Designing a minibinder against a bacterial thioredoxin

Target, a bacterial thiol reductase thioredoxin: MKKLLFLFFLCFCSLANGQENEDINGNLIGYINKSDFLNGKHKDWFLKNYEDYLPNQKIVQKIKKRIKDVSVKAFIGSWCHDSKRELPRFYKIMELAAFDFTNNFQMIGITIGKKTPNNLQKGYSIKHTPTFIFYENGKEIGRFVEYSVEIFEKDILKIIRKNNYKHSQEK

Starting minibinder: SSSRSSAGLTPAQRAEFAALEAEFADLKKRLKKGASEELLREAKSVAKRAKKANFGELLFEVYVLIGKIRMKLAQQ

Predicted structure:
Amino acid sequence: MKKLLFLFFLCFCSLANGQENEDINGNLIGYINKSDFLNGKHKDWFLKNYEDYLPNQKIVQKIKKRIKDVSVKAFIGSWCHDSKRELPRFYKIMELAAFDFTNNFQMIGITIGKKTPNNLQKGYSIKHTPTFIFYENGKEIGRFVEYSVEIFEKDILKIIRKNNYKHSQEK
Amino acid sequence: SSSRSSAGLTPAQRAEFAALEAEFADLKKRLKKGASEELLREAKSVAKRAKKANFGELLFEVYVLIGKIRMKLAQQ
Repeated sequence: MKKLLFLFFLCFCSLANGQENEDINGNLIGYINKSDFLNGKHKDWFLKNYEDYLPNQKIVQKIKKRIKDVSVKAFIGSWCHDSKRELPRFYKIMELAAFDFTNNFQMIGITIGKKTPNNLQKGYSIKHTPTFIFYENGKEIGRFVEYSVEIFEKDILKIIRKNNYKHSQEK
Repeated sequence: SSSRSSAGLTPAQRAEFAALEAEFADLKKRLKKGASEELLREAKSVAKRAKKANFGELLFEVYVLIGKIRMKLAQQ
């Protein structure tokens, strides 16, 4: 009996491994990564929006010169039209800028209510999706919220230059 | 790059994946020597075939390469 319960628990964890990142409607919830957007139901909109965006190349080069010590935490709603537009654009800008996604990036999927079951959003004041929070030396230096003020790569450059950036939801 | 998931592919799909991966590797090597409109067209051809074959992770990497080719062309 105890061995059977242990095996059932292990099987359940294995079966839920990829599904732990989704709610009942297939929305991505919790810690998520690029692979969640390159396989499965989100692939077509991610790859289409990635290819369709053409970043300003001069701005990307300026980002590349300053990006080494920057880290980013992103809060994404896979149900959110703005997240579907902006997340692929973020990836394209930052890939071309040689951003270290492996060591300097963390992405969290949240519900329409802006939460996860284990409250990964707590303390970040997430009111809109997408929200990209930029850090340097452990301190928040700015955030992009929902949509661009000018264009995404220019907004990023202002954030990393610490040029008093106000995101689209600030007045 | 050899870690791109090919699990669950038929032998024909694995052969197609390997061929596209080899073409992608050749495009990367050639980009180091310079960008051209021909290189861009070839990269787009690999992307279209990777898309039709539903190789999402390879397709993403090809799109990254296309972006790099476009950046080099604009600098020339």

Every structure and outcome here is computed by a predictive model, and none is measured in an experiment.

Step 1. Problem: How does E57Q + G67A + K68F, all in the binder's third helix, compare with the starting design? Solution: Predicted binding is stronger, and this variant becomes the running best. The binder's Gly67 and Lys68 only graze target Leu96, whereas Ala67 and Phe68 both rest against it, and Ala67 also reaches target Lys92. Binder Gln57 gives up the hydrogen bonds that Glu57 makes to target Ser35 and Asn39. Better nonpolar cover for Leu96 may outweigh that loss, though the three mutations cannot be credited separately.

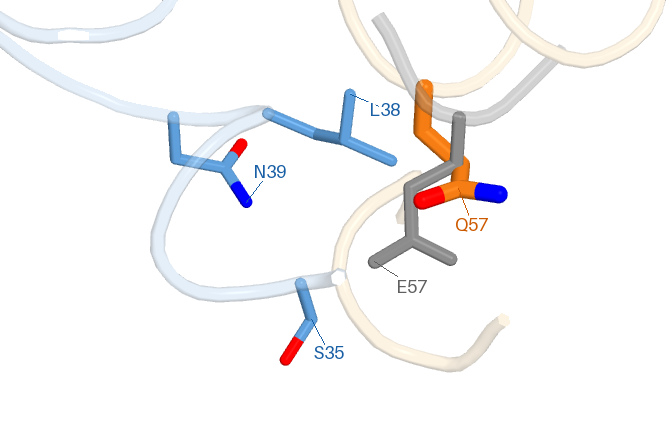
E57Q near target Ser35, Leu38 and Asn39, with the old side chain gray, the new one orange and target residues blue. These views use one predicted model apiece and draw its polar contacts as dashes; some don't hold up in repeat predictions, and the text doesn't count them.

Step 2. Problem: What happens with F24L + A67G + F68K? Solution: The variant scores far below the running best. Binder position 24, in the first helix, has no lasting contact with the target as either Phe or Leu. The other two mutations restore the starting residues and loosen the packing on target Leu96. This suggests that the patch matters, although Leu24 could also affect the binder's own fold.

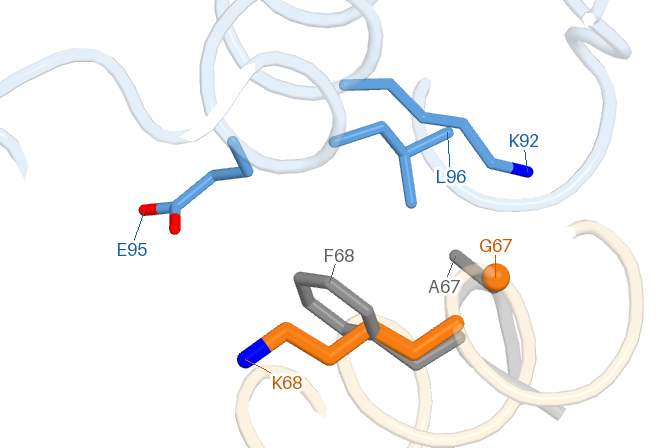
A67G and F68K beside target Lys92, Glu95 and Leu96.

Step 3. Problem: Where does A67N + A74S, in the third helix, leave the design? Solution: It is much less likely to bind, by the model. Binder Asn67 meets target Lys92 and Leu96 just as Ala67 does, and position 74 only brushes target Gln57 either way, so the contacts do not explain the drop. Possibly a polar amide sits poorly against leucine, and both new residues favor a helix less than alanine does.

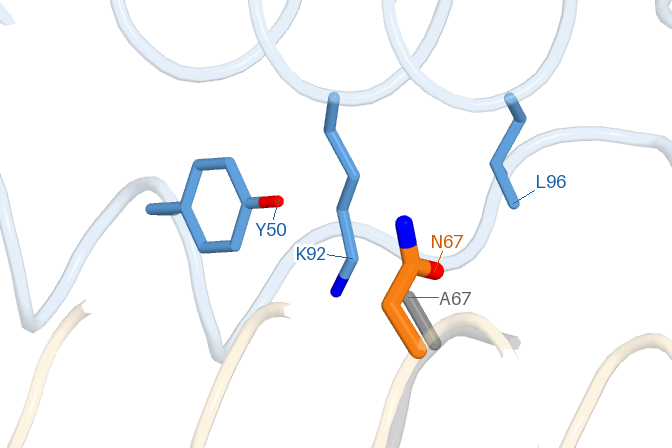
A67N with target Tyr50, Lys92 and Leu96.

Step 4. Problem: What follows from N54V + G56K, where a binder loop leads into the third helix? Solution: Predicted binding is far weaker. Binder Asn54 hydrogen-bonds to target Lys43, while Val54 finds no regular partner. Binder Gly56 lies lightly against target Leu38, Lys43 and Leu47, but with Lys56 the binder docks differently and that residue meets target Asn103. A long, positive side chain may be unwelcome so near Lys43.

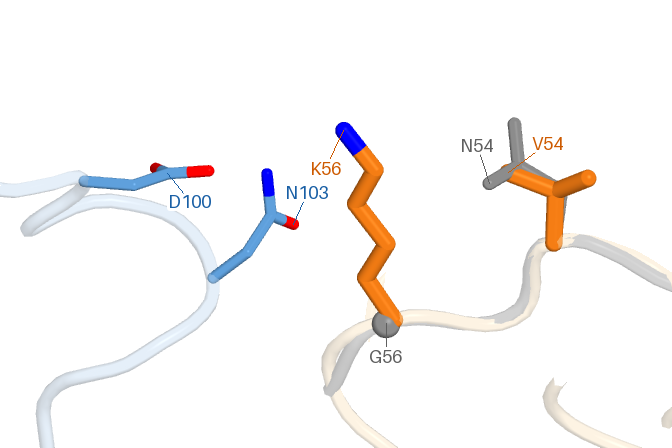
G56K and N54V with target Asp100 and Asn103, the old binder laid onto the new pose.

Step 5. Problem: What does G56R do alone? Solution: It scores far below the running best. The model cannot place the binder reliably, so Arg56 has no contacts to interpret. A single mutation is responsible here. Since Gly56 lies close to target Leu38, Lys43 and Leu47, crowding and repulsion from Lys43 are reasonable explanations, and they fit Lys56 too.

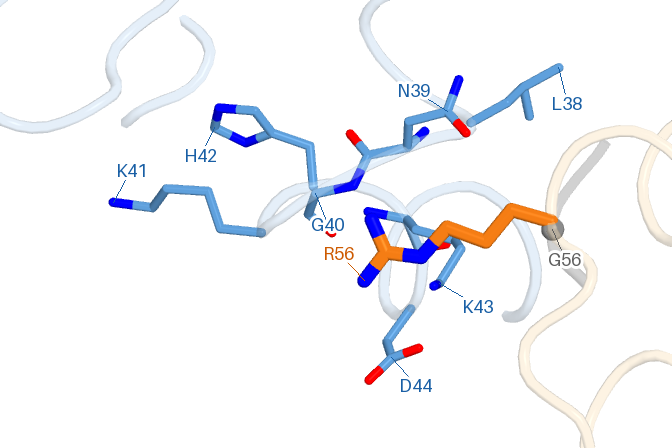
G56R laid onto the earlier pose, near target Leu38, Asn39 and Lys43.

Step 6. Problem: How does F68K + M71Y, late in the third helix, fare? Solution: Predicted binding is weaker. Binder Tyr71 keeps the contacts of Met71 with target Gln57 and Leu96 and adds target Val60 and Gln61. Binder Lys68, however, largely lets go of Leu96. The lost phenyl ring may be the cost, but the tyrosine could also be at fault: touching more residues does not guarantee a better fit.

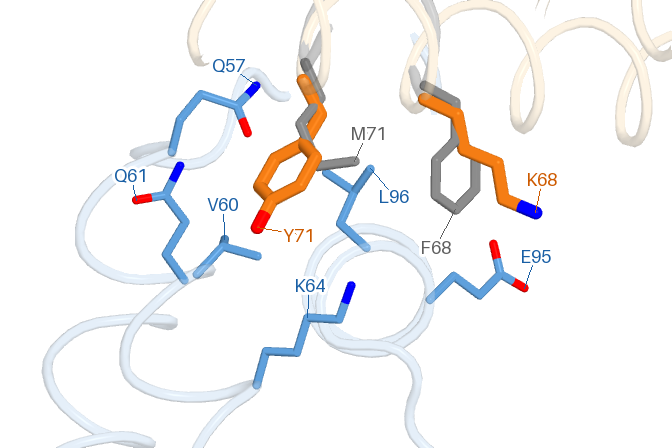
M71Y and F68K with target Gln57, Val60, Gln61 and Leu96.

Step 7. Problem: What is the effect of L59Y + I66V + M71H, spread along the third helix? Solution: By the model, the design is far less likely to bind. No dependable arrangement of the complex emerges. In the running best, binder Leu59 leans on target Leu47, Ile66 just reaches target Glu51, and Met71 lies against target Gln57 and Leu96. Swapping two flexible nonpolar side chains for rigid, more polar rings may spoil the fit, but no single mutation can be blamed.

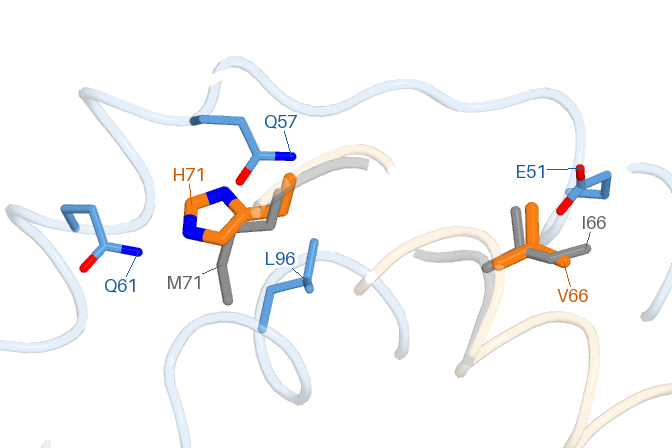
M71H and I66V laid onto the earlier pose, near target Glu51, Gln57, Gln61 and Leu96.

Step 8. Problem: How does the design respond to A19E, in the first helix? Solution: It scores about level with the running best, and the mutation is not kept. Neither Ala19 nor Glu19 of the binder stays in touch with the target, which is presumably why the added charge matters so little.

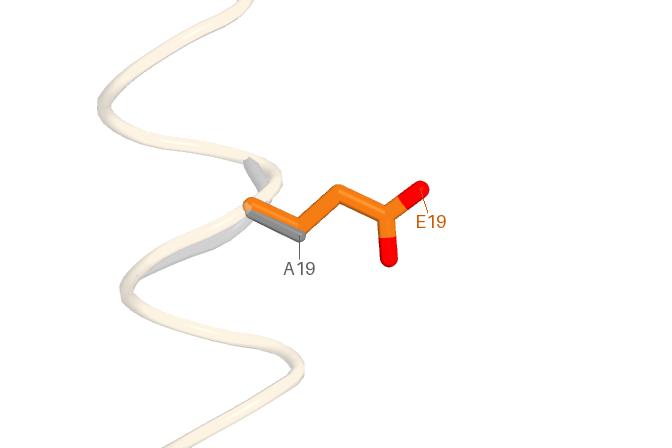
A19E, with the old binder laid onto the new pose and no target residue near enough to draw.

Step 9. Problem: What comes of Y63H, in the middle of the third helix? Solution: Predicted binding is much weaker. Binder Tyr63 nestles against target Leu47, Tyr50 and Glu51, whereas with His63 the model settles on no trustworthy pose. Histidine is aromatic too, but smaller and more polar, so this site probably needs the broader, more hydrophobic ring.

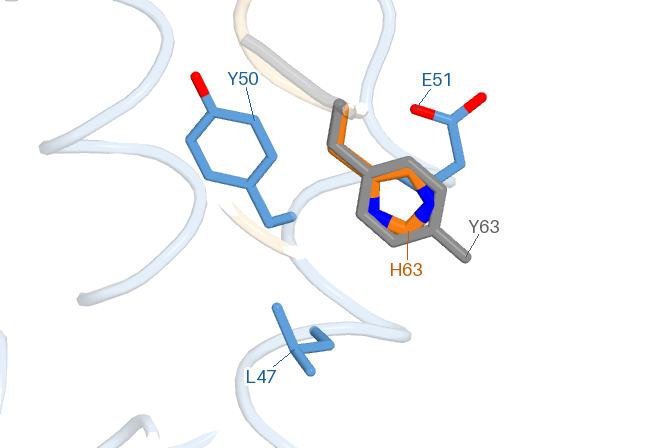
Y63H laid onto the earlier pose, beside target Leu47, Tyr50 and Glu51.

Step 10. Problem: How does G56P, at the start of the third helix, compare? Solution: It scores above the running best and takes its place. Binder Pro56 makes firm contact with target Lys43, which Gly56 only skims. Binder Gln57 now rests on target Leu38, although binder Asn54 loses its hydrogen bond to Lys43. Proline is compact, uncharged and often comfortable in a helix's first turn, so it may fill the space and stiffen the backbone without the drawbacks of lysine or arginine.

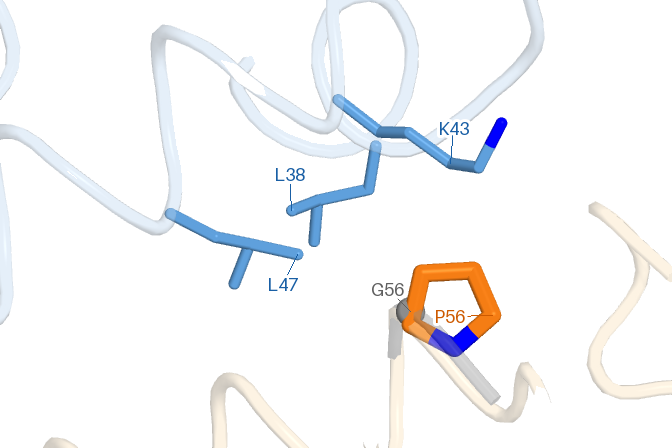
G56P with target Leu38, Lys43 and Leu47.

Step 11. Problem: What results from A67G + M71L + A74P, all in the third helix? Solution: The variant falls far below the running best in score. Binder Gly67 scarcely reaches target Leu96, Leu71 trades Leu96 for target Gln61, and Pro74 loses the faint contact with target Gln57. The binder shifts: its Tyr63 gains a hydrogen bond to target Glu51, while its Arg70 gains a backbone hydrogen bond to target Gln57 but loses a salt bridge to Glu51 and packing on target Leu54. Uncovering Leu96 may hurt, as may glycine and proline this far into a helix.

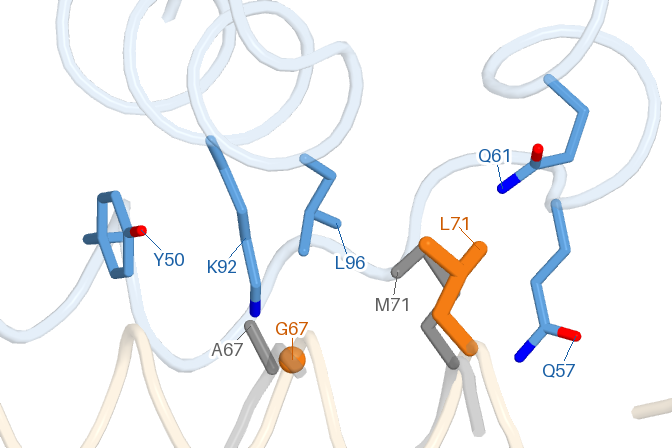
M71L and A67G with target Tyr50, Gln57, Gln61, Lys92 and Leu96.

Step 12. Problem: What does S45D, in the second helix, do? Solution: Predicted binding is essentially unchanged, and the running best stands. Binder position 45 makes no lasting contact with the target as serine or aspartate, so the new charge appears to have nothing there to attract or repel.

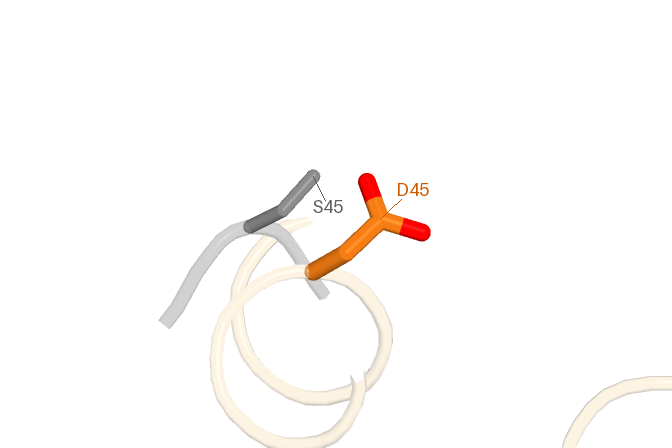
S45D, with no target residue close enough to draw.

Step 13. Problem: What happens with the neighboring pair Y63K + V64Y? Solution: The design is far less likely to bind, by the model. Its position on the target becomes uncertain. The mutations remove the binder's Tyr63 ring from target Leu47, Tyr50 and Glu51, and put a bulky residue where binder Val64 meets Tyr50. Step 9 suggests that losing Tyr63 could be enough, and a tyrosine next door does not rescue it.

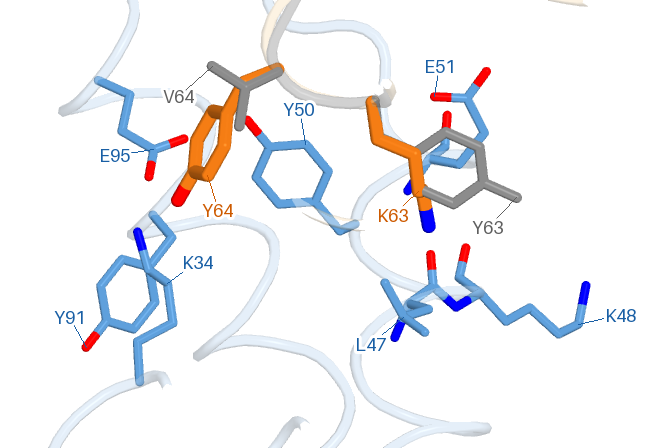
V64Y and Y63K laid onto the earlier pose, near target Leu47, Tyr50, Glu51 and Glu95.

Step 14. Problem: How does L59D + M71R, in the third helix, turn out? Solution: Predicted binding is far weaker. No reliable pose is found. Binder Leu59 and Met71 cover target Leu47 and Leu96 respectively, and both are replaced by charged residues. Burying a charge against leucine is generally costly, so either mutation could account for the result.

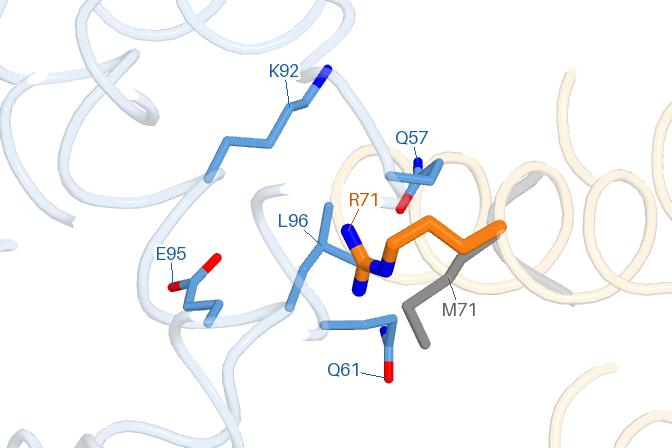
M71R laid onto the earlier pose, near target Gln57, Gln61, Lys92, Glu95 and Leu96.

Step 15. Problem: Where does F24H + N54D, in the first helix and the loop before the third, lead? Solution: The variant is more likely to bind, by the model, and becomes the running best. Binder Asn54 by now hardly touches target Lys43, whereas Asp54 forms a salt bridge with it. Binder position 24 stays clear of the target. The charge pair is the likelier cause, though an indirect contribution from His24 cannot be excluded.

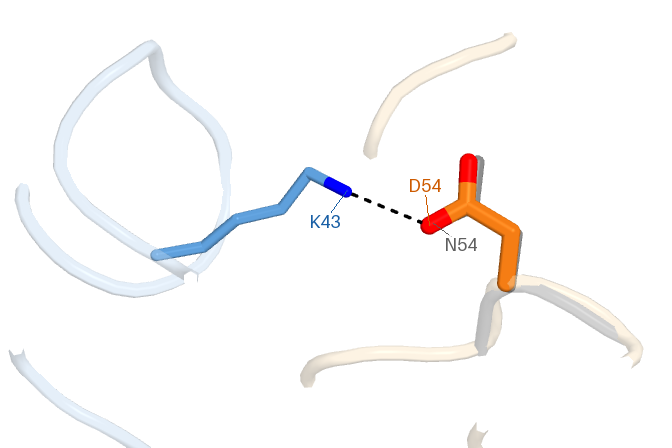
N54D with target Lys43, the old binder laid onto the new pose.

Step 16. Problem: What is the effect of D54Y, in that same loop? Solution: It scores far below the running best. Binder Tyr54 both hydrogen-bonds to target Lys43 and lies against it, but the salt bridge is gone. As this is the only mutation, the site seems to prefer a small, negative partner to a large, neutral one.

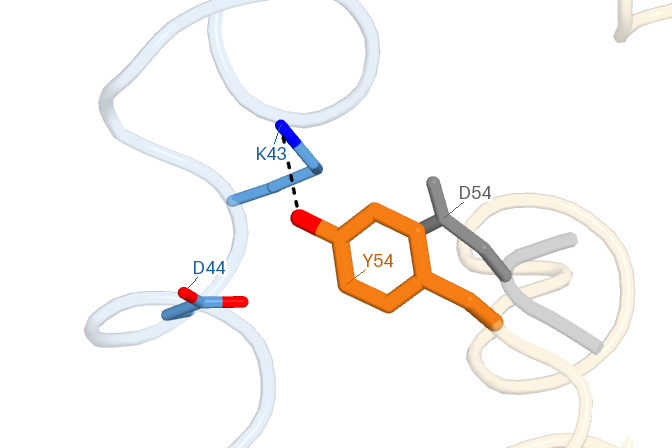
D54Y beside target Lys43 and Asp44.

Step 17. Problem: How does S5M + F60E + V64I fare? Solution: Predicted binding is much weaker. The model offers no convincing placement. Binder Ser5, in a loop, has no regular target contact, and Ile64 only modestly enlarges the valine that meets target Tyr50. Binder Phe60, however, sits among target Lys34, Leu38, Phe46, Leu47 and Tyr50. A carboxylate in this largely hydrophobic pocket is the most plausible cause, although it is not tested alone.

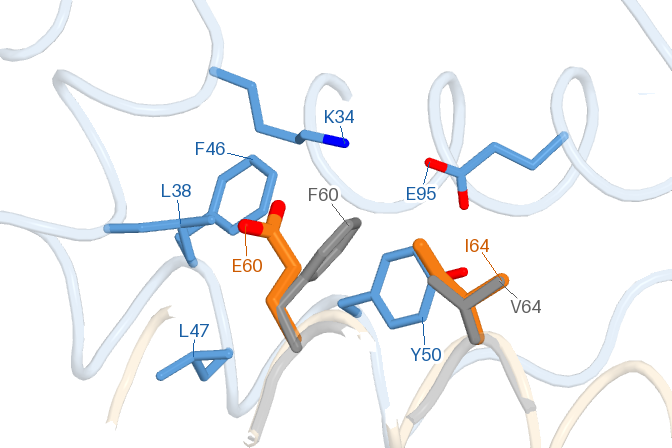
F60E and V64I laid onto the earlier pose, among target Lys34, Leu38, Phe46, Leu47 and Tyr50.

The overall best is the design from step 15, carrying F24H + N54D + G56P + E57Q + G67A + K68F. It scores far above the start, and its interface is predicted with confidence.

Final minibinder: SSSRSSAGLTPAQRAEFAALEAEHADLKKRLKKGASEELLREAKSVAKRAKKADFPQLLFEVYVLIAFIRMKLAQQ

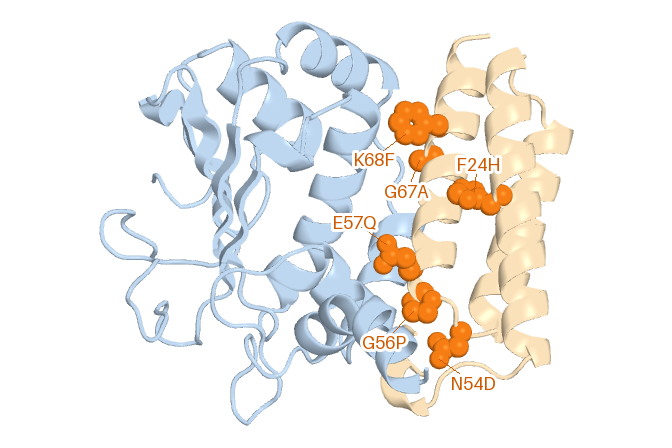
The final complex, with the target pale blue, the binder pale orange and side chains that differ from the start as orange spheres.

What does this target want? The predictions favor a largely hydrophobic face on the binder's third helix. Binder Phe60 and Tyr63 supply broad aromatic rings around target Leu47 and Tyr50, flanked by nonpolar Leu59 and Val64. Farther along, small Ala67, aromatic Phe68 and flexible Met71 together cover target Leu96. At the other end, target Lys43 is best met by compact Pro56 and negatively charged Asp54.

The predictions disfavor long, positive side chains at binder position 56, valine or tyrosine at 54, and a smaller or charged replacement for Tyr63. They also argue against charges at 59, 60 and 71 and against uncovering target Leu96, though these lessons rest on combined mutations. Acidic residues at binder positions 19 and 45, away from the interface, make little predicted difference.